Client: The target is a bacterial tRNA/rRNA methyltransferase SpoU type domain-containing protein.

Target sequence: MRVKKITELNRLSVEEFKSEPKTPLIIVLDNVRSLNNIGSVFRTSDAFLVEAVYLCGITATPPNVEIHKTALGAENSVAWAYYSDTDQAVEELKKNGYTLCAVEQAQNSIMLDELQLDSTKKYAVILGNEVKGVQQDVVSRCDCCVEIPQYGTKHSLNVSVAAGMVIWEFSKQLK

Starting nanobody, numbered sequentially: DVQLVESGGGLVQPGGSLRLSCAASESISSFLNMAWYRQGPGEQRELVAVIMNSGFTNYADSVKGRFTISRDNAKNMVYLLMSNLRPEDTAVYYCNRDSGGPWGQGTQVTVSS

Consultant: Every structure and effect on binding here is a model's prediction, presumably a reasonable guess, but not a measurement.

Client: What do N58Q and Y59I do in the binder's CDR2?

Consultant: They are expected to hurt. Binder N58 hydrogen-bonds to target T61 and the backbone of T61 and P62, while Y59 only grazes target P63. The variant cannot be placed reliably, but glutamine may be too long to keep those bonds.

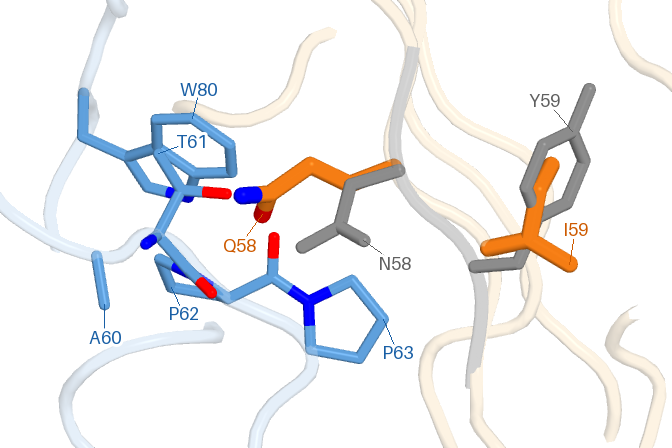
N58Q and Y59I overlaid on the starting pose near target T61, P62 and P63, with old side chains gray, new ones orange and target residues blue. In every panel, a dashed line is a polar contact in that particular model; the text counts only contacts that most of the models share.

Client: What about L32I in CDR1 with N96D in CDR3?

Consultant: Predicted binding is reduced, so the start remains the incumbent, our best design so far. Binder L32 rests against target A81, and N96 brushes target K18. The new contacts are uncertain; isoleucine's branching near the backbone may fit poorly, and an acid near the lysine brings no net gain.

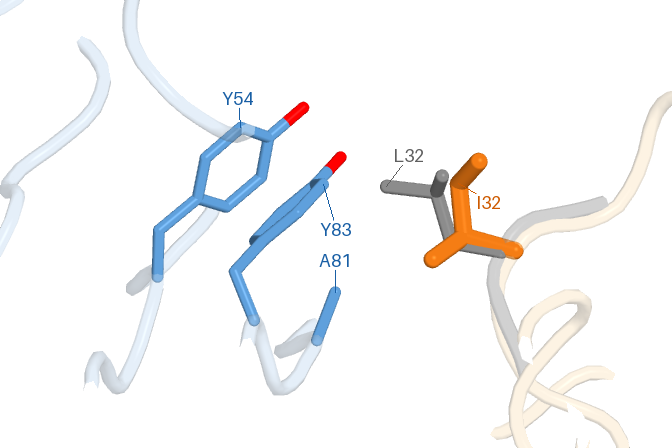
L32I overlaid on the starting pose near target Y54, A81 and Y83.

Client: And N33Q, M52F, F56Y and D98S together?

Consultant: That design ranks worse. All four binder positions face the target's A79 to Y82 stretch, where N33 hydrogen-bonds to the backbone of W80. Lengthening N33 could break that bond, but without a dependable pose, no single substitution can be blamed.

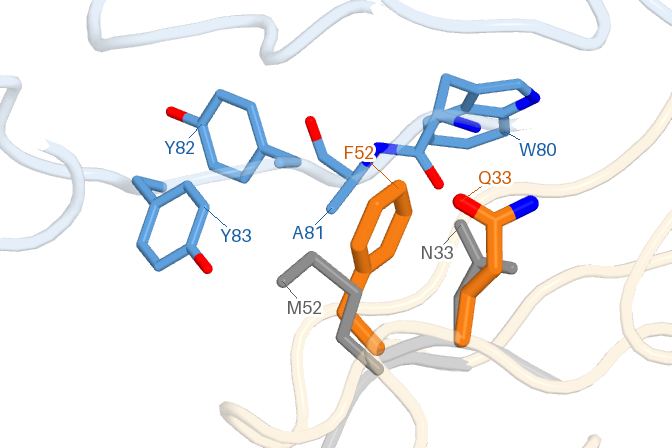
N33Q and M52F overlaid on the starting pose beside target W80 to Y83.

Client: How does the binder fare with N33F and D98E?

Consultant: It is predicted to bind worse. Phenylalanine lacks the amide that presumably links N33 to the target backbone, while binder D98 only skims target A79 and W80. A lost hydrogen bond is plausible, though the new arrangement is unresolved.

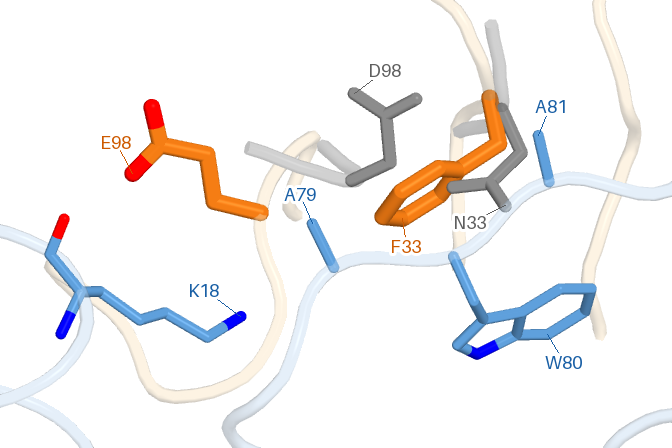
N33F and D98E overlaid on the starting pose near target K18, A79 and W80.

Client: Suppose the binder takes Y59E and D98Q?

Consultant: The pair is predicted to destabilize the complex. It adds a charge in CDR2 and removes one in CDR3. Both original residues hardly meet the target and no clear pose emerges, so contacts don't explain this result.

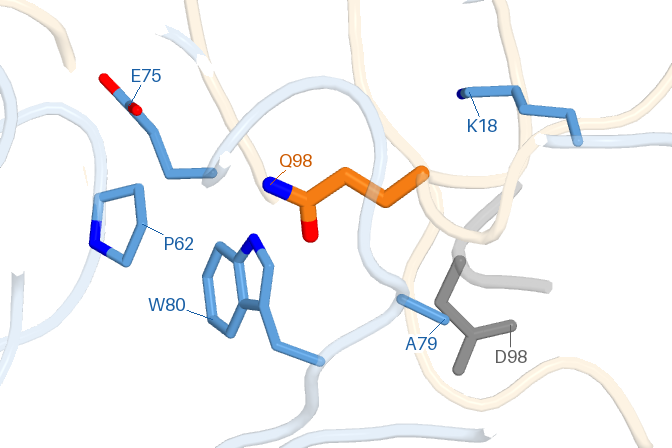
D98Q overlaid on the starting pose near target K18, A79 and W80.

Client: What about M52L and Y59F, both in CDR2?

Consultant: They rank worse than the incumbent. Binder M52 lies against target A81 and Y82, and branched leucine may follow that surface less well than flexible methionine. Y59F removes a hydroxyl at the interface's edge. Neither new side chain can be located confidently.

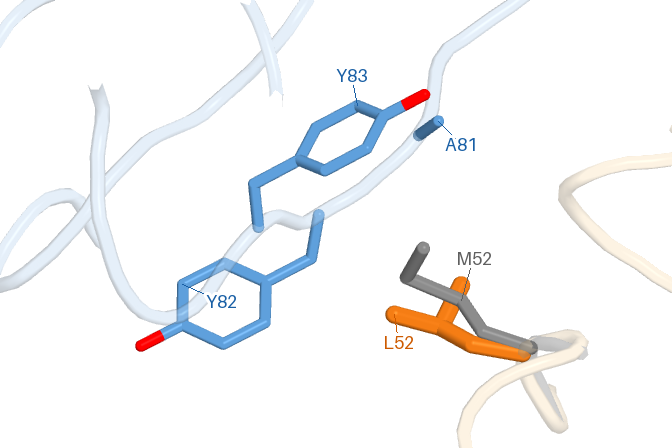
M52L overlaid on the starting pose beside target A81, Y82 and Y83.

Client: And V50F in CDR2 with N96Q in CDR3?

Consultant: These are expected to hurt. The binder's small V50 sits against target W80, whereas N96 is peripheral. Phenylalanine might crowd the tryptophan, although there is no trustworthy pose to show it.

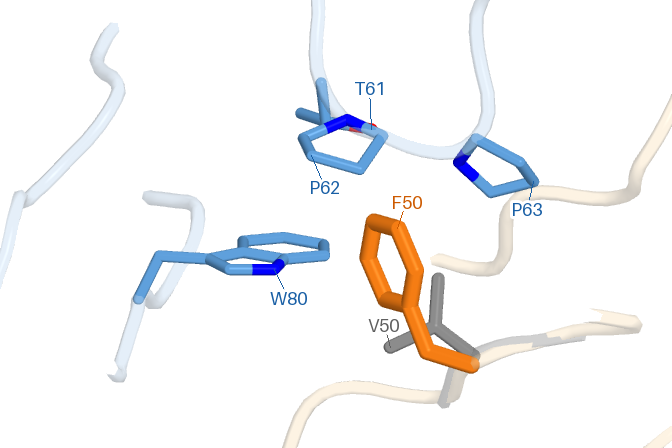
V50F overlaid on the starting pose near target P62, P63 and W80.

Client: What if the binder has just M52F and D98S?

Consultant: Predicted binding is reduced, and the placement is uncertain. A rigid ring replaces methionine beside target A81 and Y82, and CDR3 loses an acid near target A79 and W80. Either change could be responsible.

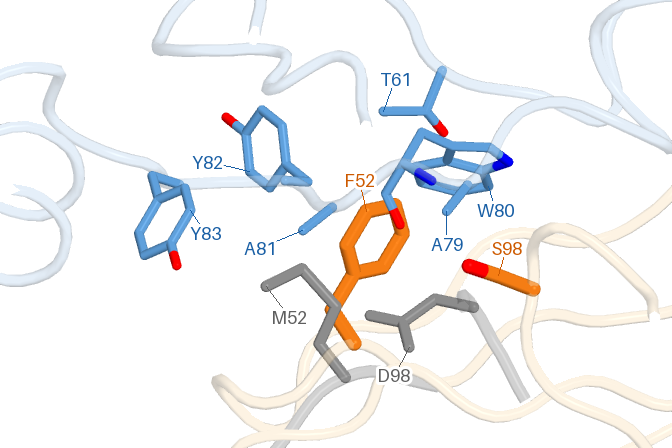
M52F and D98S overlaid on the starting pose near target T61 and A79 to Y83.

Client: How about D98N and G101F in CDR3?

Consultant: This design is predicted to bind worse. Binder D98 makes only glancing contact, as does G101 with target K18, and the new contacts are unknown. Replacing a flexible glycine with a bulky residue might distort the loop.

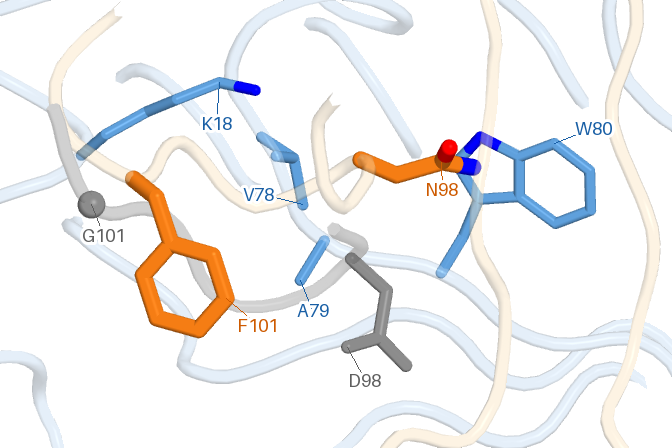
D98N and G101F overlaid on the starting pose near target K18, A79 and W80.

Client: What happens with L32P and N58L in the binder?

Consultant: They are predicted to destabilize the complex. Leucine's side chain cannot reproduce N58's hydrogen bonds to the target's T61 loop, and proline may bend CDR1 away from target A81. Both are inferences, since the variant has no settled pose.

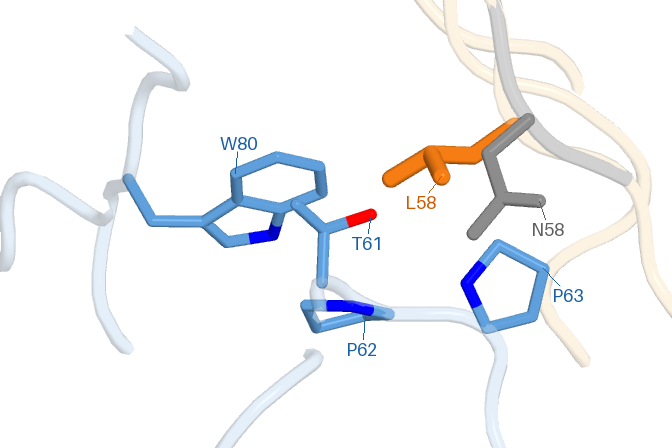
N58L overlaid on the starting pose beside target T61, P62 and P63.

Client: And binder substitutions L32V and F56S?

Consultant: The design ranks worse. Both shrink side chains that lean on the target, L32 on A81 and F56 on T61 and Y82. Lost nonpolar contact could explain it, but the resulting geometry is unclear.

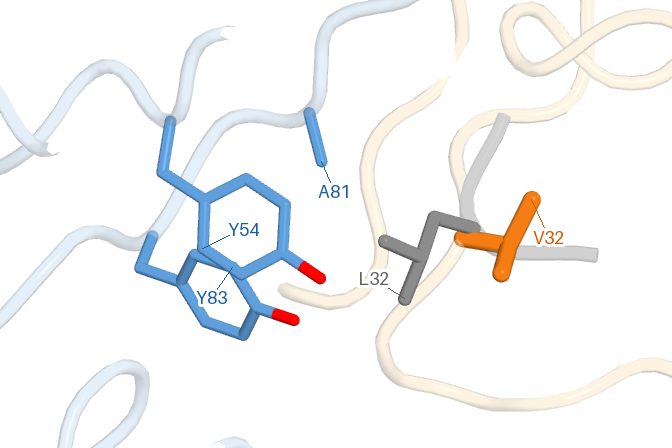
L32V with target Y54, A81 and Y83.

Client: What about S54G, F56N and Y59F in CDR2, plus S99T in CDR3?

Consultant: Predicted binding is improved, and this becomes the incumbent. Binder position 54 has no stable contact before or after. N56 merely brushes target Y82, while F59 and T99 graze target P63 and A79, respectively. Binder M52 trades target A81 for T61, and framework W103 loses its hold on target E15. These contacts don't explain the gain; altered loop shape might, but no substitution earns individual credit.

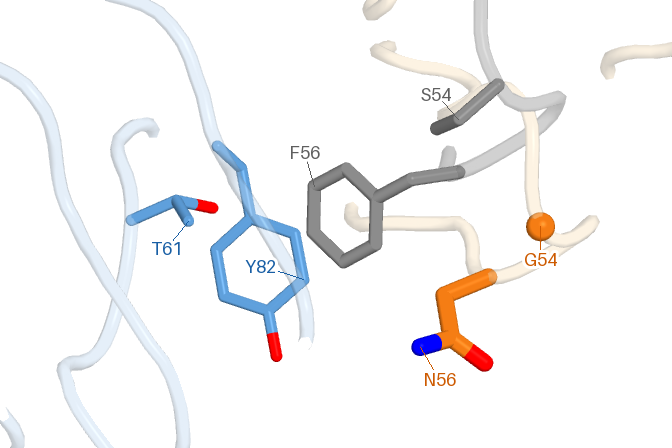
F56N and S54G with target T61 and Y82.

Client: From that incumbent, what do L32P and F59P do?

Consultant: They are expected to hurt badly. In this incumbent, binder L32 rests on target Y83 and F59 skims target P63. The variant has no reliable placement; prolines restrict the backbone and remove its amide hydrogens, so they may deform both CDRs.

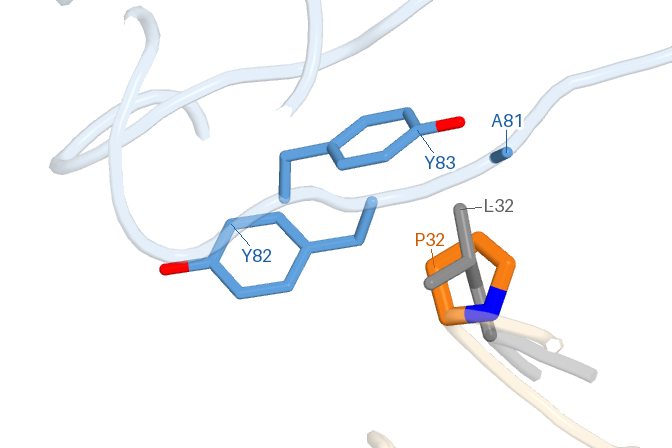
L32P with target A81, Y82 and Y83.

Client: And S30N in CDR1 with M52F in CDR2?

Consultant: This design is predicted to bind far better, and both substitutions carry forward. Binder F52 keeps methionine's contacts with target T61 and Y82 and adds W80 and A81. Binder L32 also gains target Y54 and W80, and framework L47 reaches W80 too. Position 30 has no lasting contact either way, so a ring filling out this aromatic patch is the likelier cause, though it isn't isolated. M52F appears in two earlier losing designs, both with D98S, so its value may depend on the surrounding sequence.

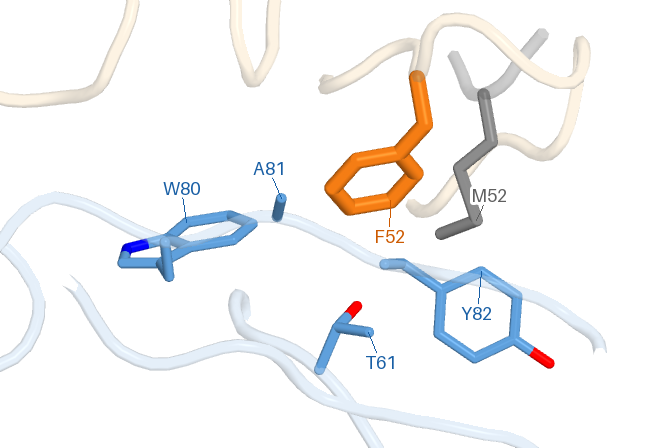
M52F with target T61, W80, A81 and Y82.

Client: What do N33R and T99I do to this incumbent?

Consultant: Predicted binding is greatly reduced. Binder T99 now nestles against target N76, V78 and W80, hydrogen-bonds to W80 and makes a backbone hydrogen bond with target K18. Isoleucine removes its hydroxyl, while arginine may be too long to preserve N33's bond to the target backbone. Where either new side chain settles is uncertain.

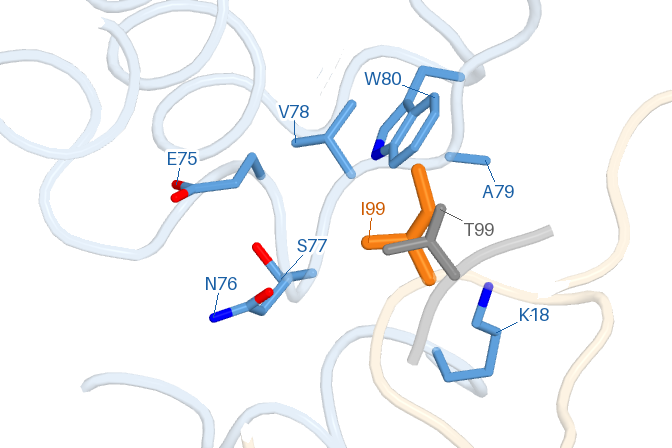
T99I overlaid on the incumbent's pose near target K18, N76, V78 and W80.

Client: How about N33D and F52Y in the binder?

Consultant: That ranks far worse, with no dependable pose. Aspartate cannot donate a side-chain hydrogen bond as N33 may to the backbone of target W80. Tyrosine adds a hydroxyl where F52 fits among target T61, W80, A81 and Y82. Either small change could be costly in such close quarters.

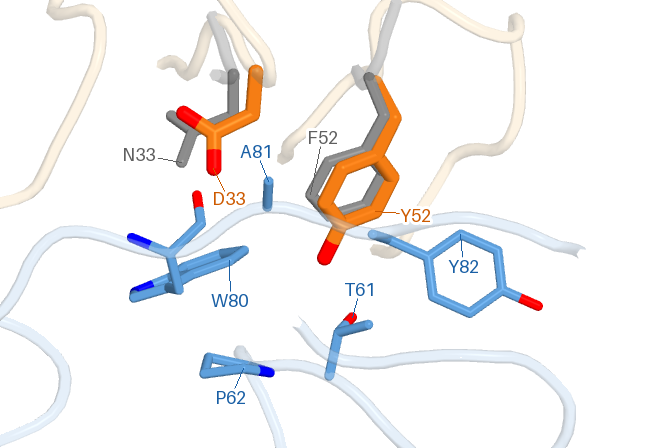
F52Y and N33D overlaid on the incumbent's pose near target T61, W80, A81 and Y82.

Client: And N56H in CDR2 with T99Q in CDR3?

Consultant: They are predicted to stabilize the complex, giving a new incumbent. Binder H56 lies against target Y82, as N56 does by this stage. Q99 keeps threonine's links to target K18, N76 and W80, gives up V78 and adds a hydrogen bond to W80's backbone. Binder N33 gains packing against W80, while D98 loses a backbone hydrogen bond with target K18. Glutamine's longer polar reach may account for the improvement, though histidine could contribute.

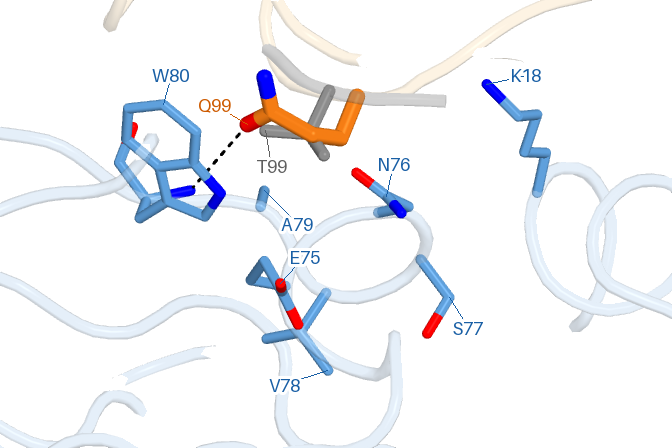
T99Q with target K18, N76, V78 and W80.

Client: Which design is best overall?

Consultant: That incumbent, which ranks far better than the start and has a confidently predicted interface. Relative to the start, it carries S30N, M52F, S54G, F56H, Y59F and S99Q.

Its sequence is: DVQLVESGGGLVQPGGSLRLSCAASESISNFLNMAWYRQGPGEQRELVAVIFNGGHTNFADSVKGRFTISRDNAKNMVYLLMSNLRPEDTAVYYCNRDQGGPWGQGTQVTVSS

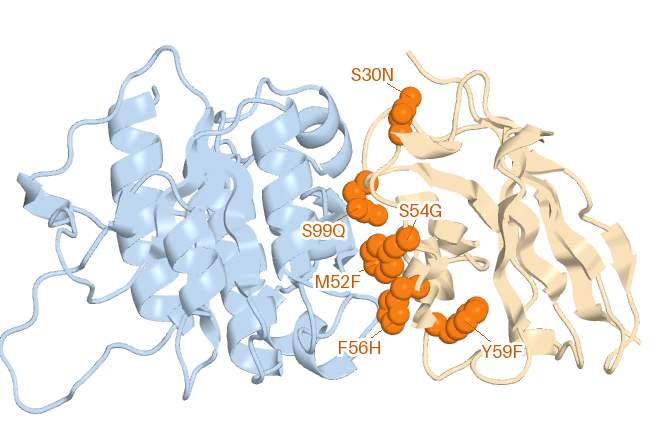
The whole final complex, with the target pale blue, the binder pale orange and side chains that differ from the start as orange spheres.

Client: So what does this target want from a binder?

Consultant: The predictions favor surrounding target W80 with nonpolar side chains: leucines at binder positions 32 and 47, a small valine at 50 and, in this sequence context, phenylalanine at 52. Binder F52 and H56 also cover target Y82.

They also favor neutral amides that reach the target's backbone. Binder N33 and Q99 bond to that of W80, and N58 to that of T61 through P63. Framework residues complete the interface, with L47 and A60 against target P63 and W103 hydrogen-bonded to target E15.

Designs that replace binder L32, N33, V50, N58 or D98 all rank worse, as do those with proline at 32 or 59, tyrosine at 52 or isoleucine at 99. Each of those substitutions comes with at least one other, so treat them as changes to avoid provisionally.